A minibinder against a Bacteroidota thioesterase family protein

The starting design was a helical minibinder of 86 residues, lying with its third and fourth helices against strands and loops of its target, a thioesterase family protein from Bacteroidota. All structures and binding outcomes here were computed, not measured.

Target sequence: MNKFQLKIKPKASDFDAMDHINNVVYLQWVQDVAEAHWKHISGENDDQINLWVALRHEIDYKKEIKPDEKIVAETWVNSMEGVRSERMTRIFNPETDQTKAEARTFWCLLDAKSKRPKRIPEEMKRRYGTI

Starting binder sequence: SKKEKEIVLKDMLMAVIVLRDAFKKGASKERIEMLQTLFDFASKEVKKEVGYDFKEVYDEGRAEGLSNVEVLTILKVVAKQFLSEL

Structure prediction before any mutation:
Amino acid sequence: MNKFQLKIKPKASDFDAMDHINNVVYLQWVQDVAEAHWKHISGENDDQINLWVALRHEIDYKKEIKPDEKIVAETWVNSMEGVRSERMTRIFNPETDQTKAEARTFWCLLDAKSKRPKRIPEEMKRRYGTI
Amino acid sequence: SKKEKEIVLKDMLMAVIVLRDAFKKGASKERIEMLQTLFDFASKEVKKEVGYDFKEVYDEGRAEGLSNVEVLTILKVVAKQFLSEL
Repeated sequence: MNKFQLKIKPKASDFDAMDHINNVVYLQWVQDVAEAHWKHISGENDDQINLWVALRHEIDYKKEIKPDEKIVAETWVNSMEGVRSERMTRIFNPETDQTKAEARTFWCLLDAKSKRPKRIPEEMKRRYGTI
Repeated sequence: SKKEKEIVLKDMLMAVIVLRDAFKKGASKERIEMLQTLFDFASKEVKKEVGYDFKEVYDEGRAEGLSNVEVLTILKVVAKQFLSEL
């Protein structure tokens, strides 16, 4: 499994009046780290021929994030079978190793031009480290 | 025409949304069959005007092991993308 990390800098606007991170912000971070990971492994033309569609997000909120806390999103693809992938994400404090949230996201690969599901190429599986 | 494409794609998007919602909520077999009929009709109209076959892609996705909700999630994105390209 090829893990990818993205440093997260919570903005003041990400907190509600109770100094809690709004739940939708966690989803945004899950999507941000997935996109960054795709950009990291993809080649120049991959966005012209590949489109990833999120099928479902499952997010567990573990511990609250304090305003001054350092946060990292770590993600990896756990499996790729047929047209579908399973991505895992952990949002945590890198200084304490305390998990703040965990997510599982299912994605489907489409051909960007035909807009049809397509089977995930073996080269893409190698780039993500699932084979 | 561009106007005709917009009409059939909006109808298709609605058919996708309501059928997906029905599966998510565990709607009755009779409700699902009625909404499937609407989906099939909307798909035929889109195929005439746009050339894309929503029903065919639905069946292909199901054959690849995607659930009803999963394939309809994909088709919602596809319908929206066609509308944005008009």

The binder's helix 4 laid I74 on the target's L55, C108 and L110, and V77 on the target's V53. Around this hydrophobic patch, binder glutamates met target arginines: E56 and E60 paired with R116, E64 with R119, and E70 with R84. The binder's V57 rested on the target's R116 and P117, and L66 on its V83 and R84. The target's K115 was surrounded by the binder's Y52, V78, F82 and E85. Each variant was built on the working design, the best so far, and compared with it.

The K44E and Y52F substitutions together were predicted to hurt binding. Position 44, in helix 2, made no steady target contact either way. In the loop, phenylalanine still lay against the target's K115 but lacked the hydroxyl to hydrogen-bond to its backbone, which was the likelier cost.

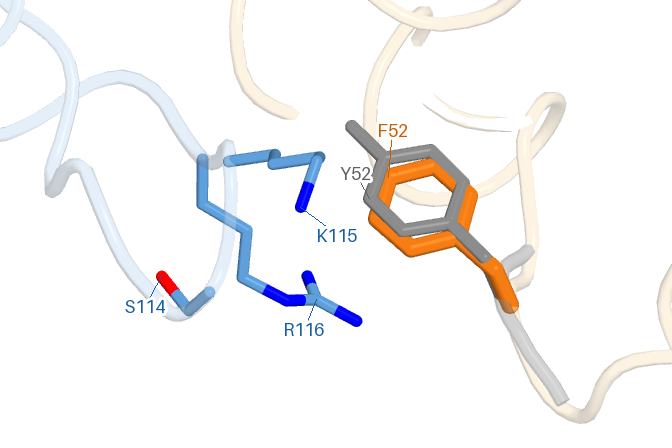
Y52F beside the target's S114, K115 and R116, with the old side chain gray, the new one orange and target residues blue. The close-ups each come from a single predicted structure, whose polar contacts are dashed; some don't hold up in repeat predictions, and the text doesn't count them.

Judged against the working design, E70D with V78A conferred greatly diminished predicted binding. The shorter acid still touched the target's L55 but traded its salt bridge to R84 for one to the target's R56. Alanine stayed against K115 with less surface to offer. Either helix 4 change could have been responsible.

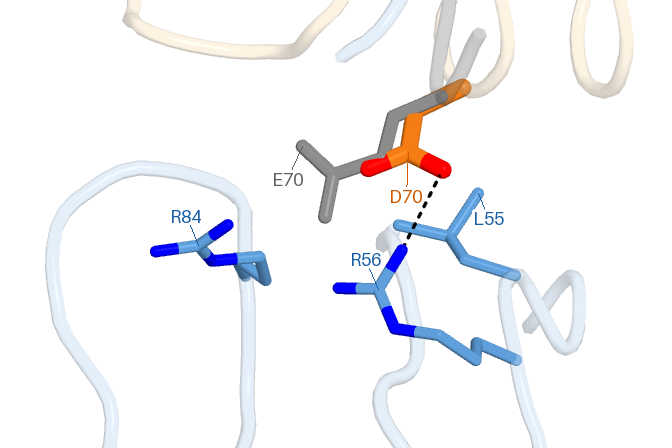
E70D with the target's L55, R56 and R84.

The E60D and E64S variant's modelled hold on the target was looser. On helix 3, D60 kept the salt bridge to the target's R116, whereas serine reached neither V83 nor R119. That pointed toward position 64.

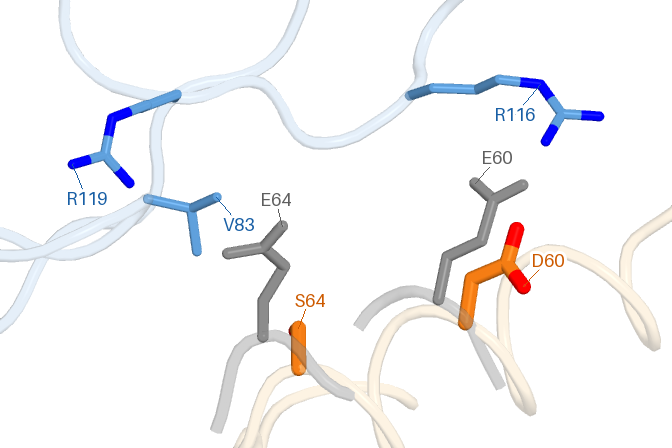
E64S and E60D with the target's V83, R116 and R119.

With E60L, I74M and E85R, the predicted grip was about the same as before. Methionine kept the target's L110 and exchanged L55 and C108 for V53 and P117. Both altered glutamates lost their salt bridges, R85 put a positive charge near the target's K115, and the binder's V57 came off R116. The methionine may have compensated, or those bridges may have mattered little. The working design stayed unchanged.

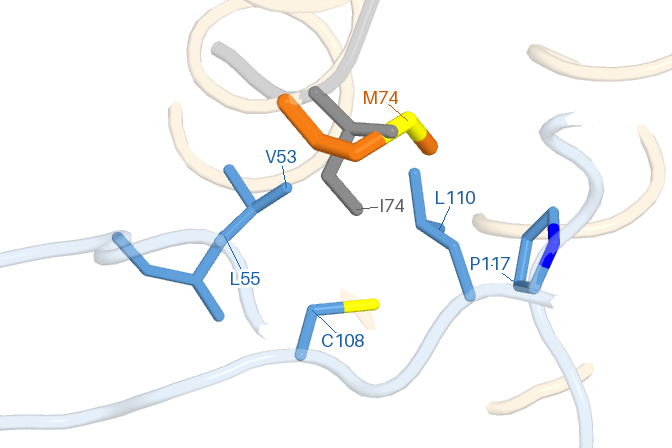
I74M among the target's V53, L55, C108, L110 and P117.

The V57T and Q81M changes were predicted to help binding, and this variant became the working design. On helix 4, glutamine had only grazed the target's L51 and K115; methionine settled against both, plausibly because it suited the leucine and the lysine's aliphatic stem. Threonine touched the target's 115–117 loop more lightly than valine had, while the binder's E56 gained packing against R116. Neither substitution was tested alone.

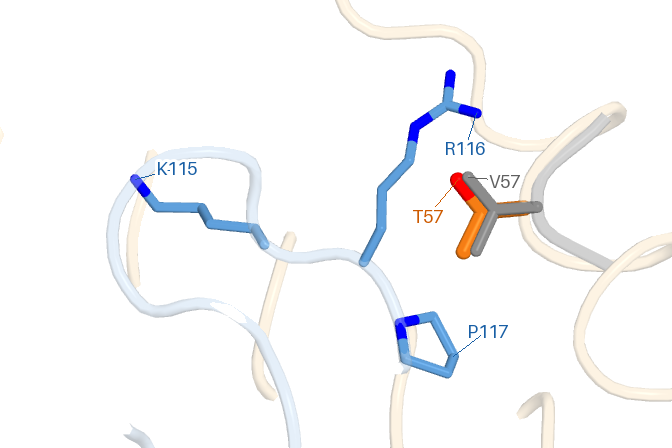
V57T beside the target's K115, R116 and P117.

Against this new working design, T57H, V78F and E85K conferred much weaker predicted binding. No reliable pose emerged, so any explanation is tentative. Larger rings may have crowded the target's K115 loop, and a lysine replaced the acid that had paired with K115.

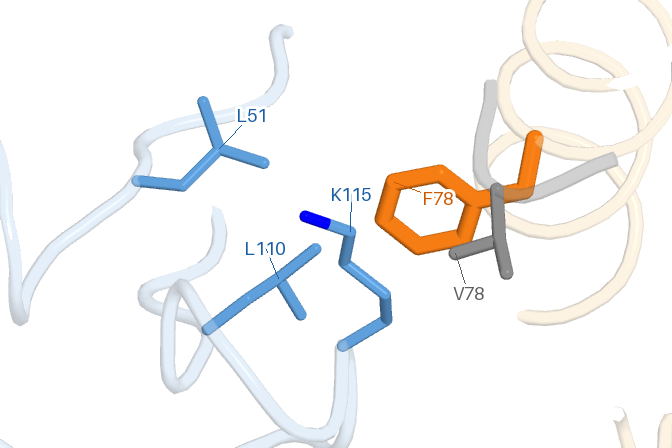
V78F with the target's L51, L110 and K115.

For E56D with E70I, the computed hold was far looser, and the binder could not be placed with confidence. The original glutamates had bridged to the target's R116 and R84. Shortening one and removing the other's charge may have weakened both anchors at once.

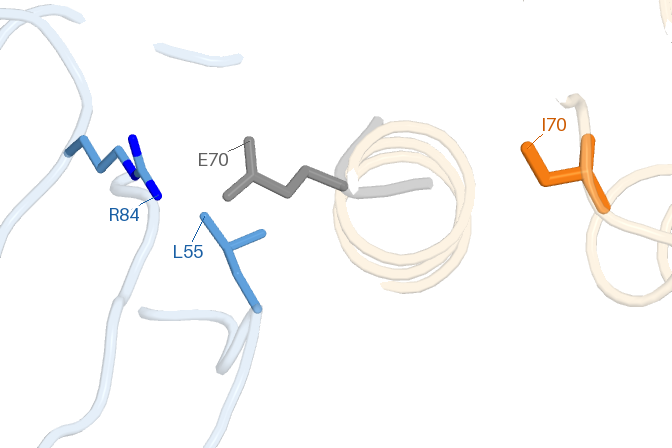
E70I with the target's L55 and R84, the variant laid onto the earlier design's pose.

The E64D, L66E and F82N variant's predicted grip was much looser than before. The pose shifted, and none of the new side chains made steady contact. The binder's E70 also lost the target's L55 and R84, and I74 lost L110. Putting polar groups where hydrophobic ones had covered V83 and K115 probably contributed, as may the shorter acid at 64.

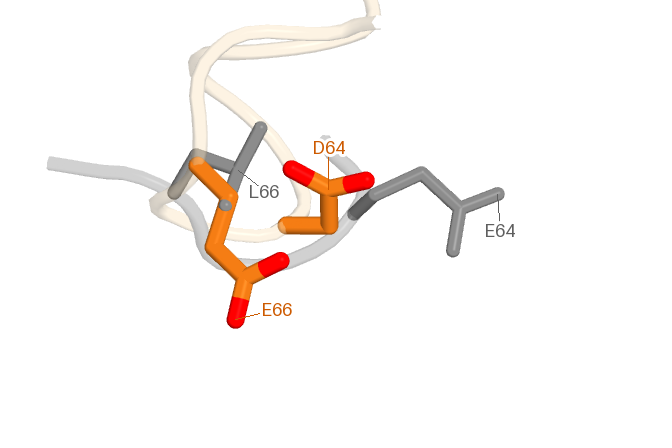
L66E and E64D, with the old binder laid onto the new pose and no target residue near enough to draw.

Together, F41E, I74V and M81I helped binding in the prediction, and all three were carried forward. Valine kept the target's C108 and L110 but gave up L55, and isoleucine only brushed L51 and K115. Position 41, in helix 2, made no steady contact before or after. The contacts did not explain the gain.

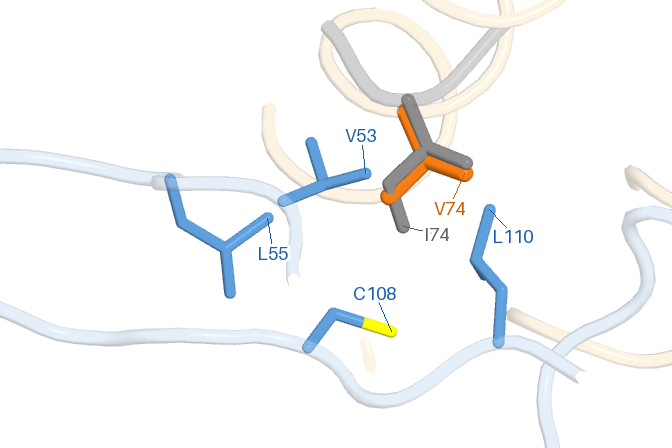
I74V with the target's V53, L55, C108 and L110.

Relative to that working design, E56S, V74N and F82A conferred sharply diminished predicted binding. The binder took a different pose, with all three positions off the target. Asparagine was presumably a poor partner for the target's hydrophobic C108 and L110, but the R116 salt bridge and the ring against K115 went at the same time.

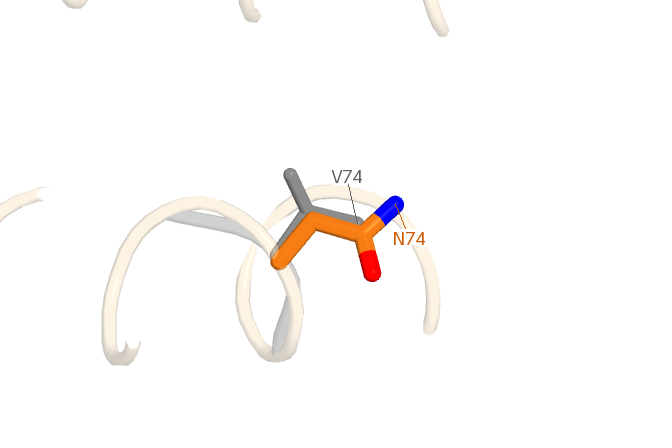
V74N, with the old binder laid onto the new pose and no target residue within drawing range.

With E64K, V74F and I81V, the modelled hold was far looser. The binder again sat differently, and none of the three made steady contact. Lysine would have faced the like charge of the target's R119, and phenylalanine may have been too bulky over C108 and L110.

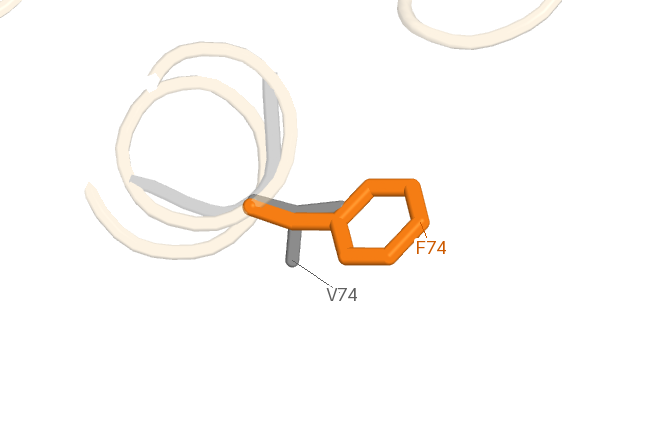
V74F, with the old binder laid onto the new pose and no target residue close enough to show.

The Y52H and V78I variant's grip was predicted to be looser than before. Histidine still lay on the target's K115, but its hydrogen bond went to the backbone of S114 instead. Isoleucine added contact with the target's L110. Either the relocated bond or the extra bulk could have cost something.

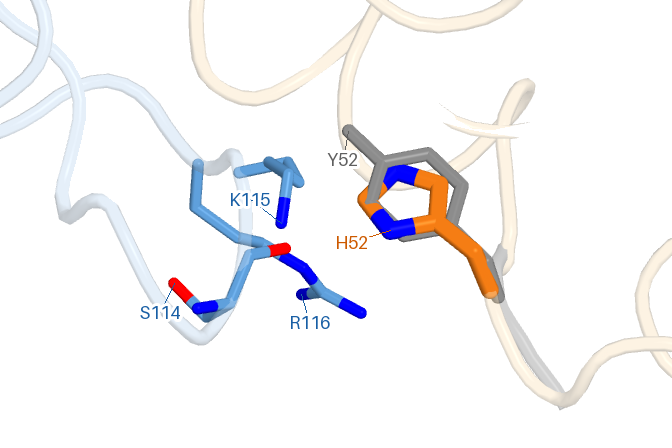
Y52H beside the target's S114, K115 and R116.

The D53Q and E64Q changes hurt predicted binding. The binder's loop residue 53 went from skimming the target's R116 to hydrogen-bonding with it. Q64 kept V83 but lost both its packing and its salt bridge with R119, a loss that seemed to outweigh the new bond.

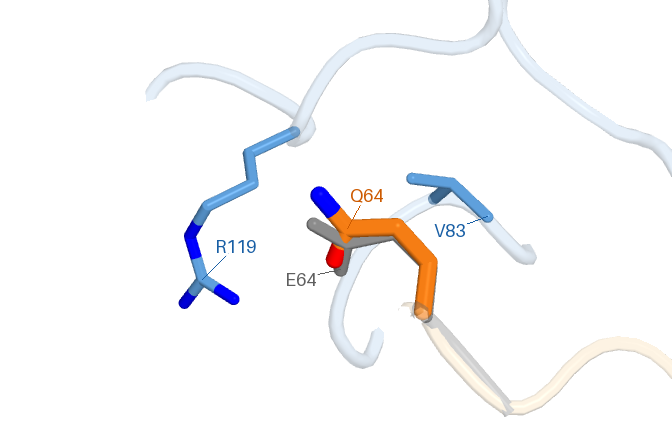
E64Q with the target's V83 and R119.

Compared with the working design, Y52S, L66A and E85D conferred far poorer predicted binding, and the models gave no trustworthy pose. All three side chains were shortened, which probably withdrew support from the target's K115 on one side and from V83 and R84 on the other.

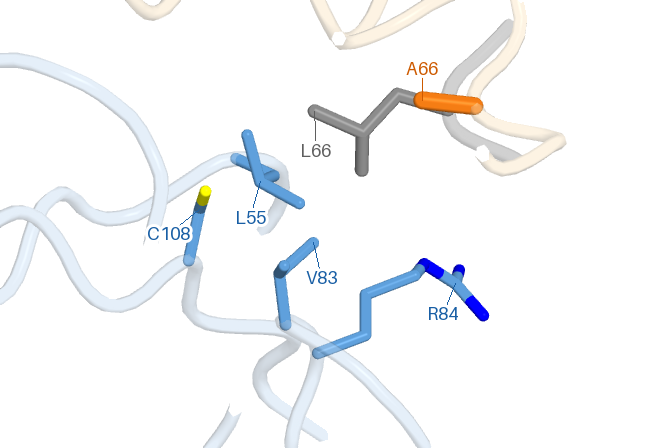
L66A with the target's L55, V83, R84 and C108, the variant laid onto the earlier design's pose.

The Y52F, E64I and V77A variant's computed hold was much looser. The hydrogen bond to the target's K115 backbone disappeared again, and I64 retained V83 but not R119. Alanine still touched the target's V53. The binder's G65 gained a backbone hydrogen bond to R84 and its T73 settled onto L55, apparently without making up the difference.

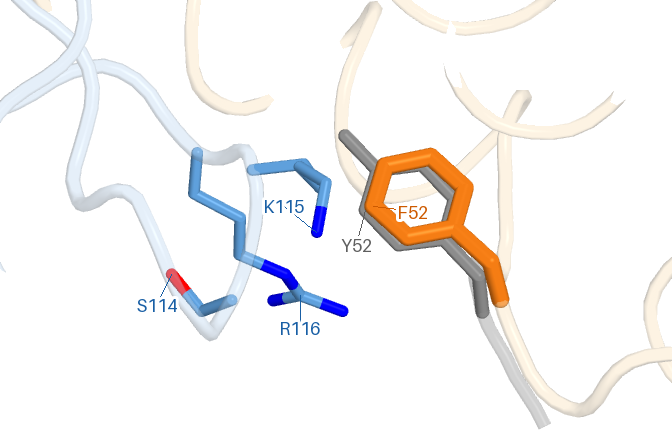
Y52F next to the target's S114, K115 and R116.

With Y52L and V77F, the predicted grip was far looser than before. Leucine made no steady contact, giving up both the packing and the hydrogen bond at the target's K115. F77 reached the target's L51 as well as V53, but this either failed to compensate or brought crowding of its own.

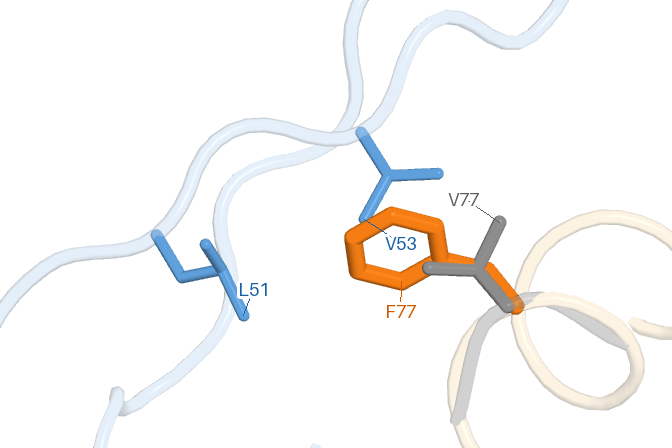
V77F with the target's L51 and V53.

The E64W and F82W changes were roughly neutral for predicted binding and were not kept. W64 lost the salt bridge but spread across the target's G82, V83 and R119. W82 stayed on K115, and the binder's Y52 gained contact with R116. Unlike the other replacements at 64, tryptophan still packed against R119, suggesting that a broad ring could stand in for the charge pair.

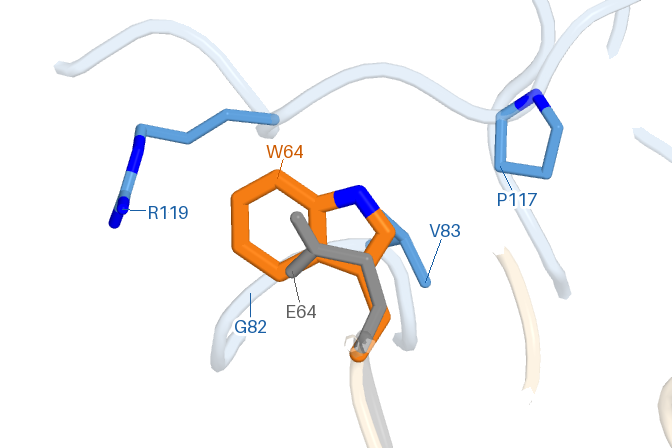
E64W with the target's G82, V83, P117 and R119.

Judged against the working design, T57F with T73F conferred greatly diminished predicted binding. F57 turned a glancing contact into packing against the target's L110, K115, R116 and P117, and the binder's E60 gained P117. On helix 4, position 73 remained marginal, brushing the target's V53 and A54 instead of A54 and L55. The added contacts did not account for the decline, though the rings may have strained the fit.

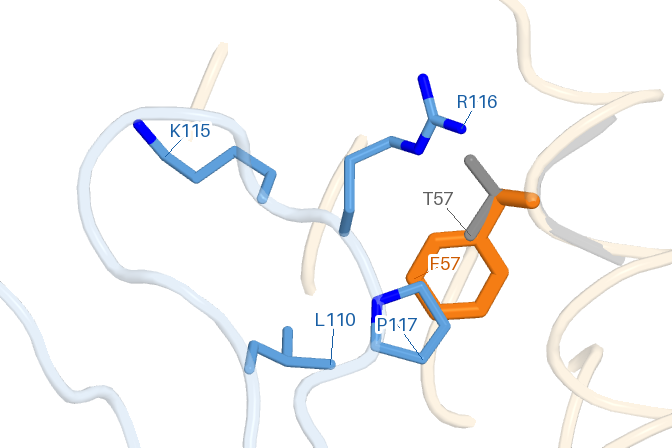
T57F with the target's L110, K115, R116 and P117.

The Y52M, V74A and I81P variant's modelled hold was far looser. Methionine touched the target's K115 without the hydrogen bond. Alanine lost C108 and L110 and only grazed the target's V53 and L55. Proline made no steady contact and may have distorted helix 4.

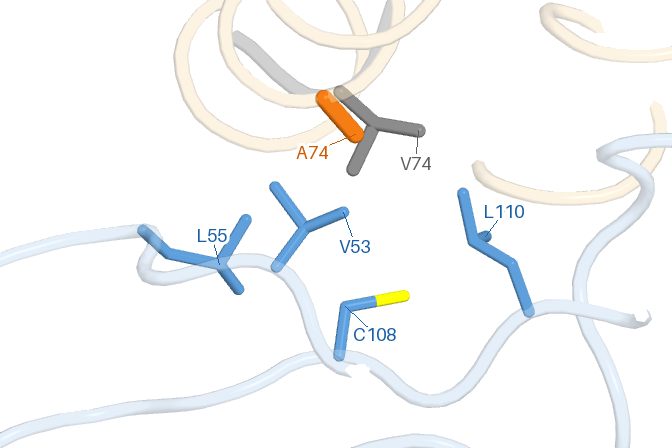
V74A with the target's V53, L55, C108 and L110.

The best design overall therefore differed from the start by F41E, V57T, I74V and Q81I. It was predicted to bind far better than the starting design, with a confidently modelled interface.

Final binder sequence: SKKEKEIVLKDMLMAVIVLRDAFKKGASKERIEMLQTLFDEASKEVKKEVGYDFKETYDEGRAEGLSNVEVLTVLKVVAKIFLSEL

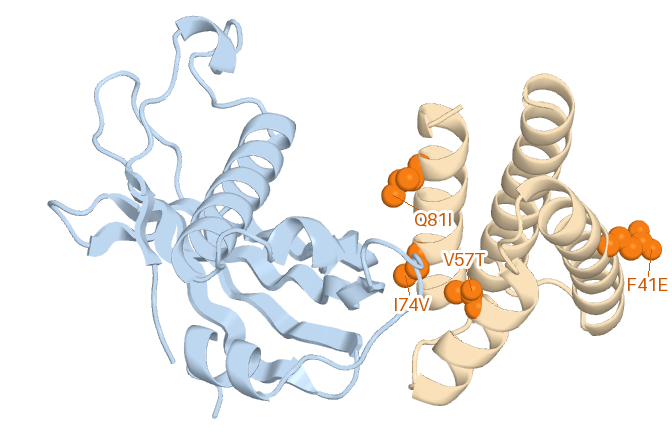
The final complex, with the target pale blue, the binder pale orange and the side chains that differ from the start as orange spheres.

Because substitutions always came in groups, the preferences at single positions remain inferences. The predictions favored a modest hydrophobic core on the binder: valine at 74 over the target's C108 and L110, with isoleucine or methionine also workable, valines at 77 and 78, and leucine at 66 against the target's V83 and R84. Around the target's K115 they favored an aromatic at 82, a hydrophobic residue at 81 and tyrosine at 52, whose backbone hydrogen bond was lost in every replacement, each in a poorer variant.

At the rim, the predictions favored full-length glutamates at binder positions 56, 64 and 70, facing the target's R116, R119 and R84, with tryptophan a possible alternative at 64. The acids at 60 and 85 looked more negotiable. They disfavored rings at 57, 73, 74, 77 and 78, alanine or polar residues in the core, proline in helix 4, and any side chain at 64 that let go of the target's R119.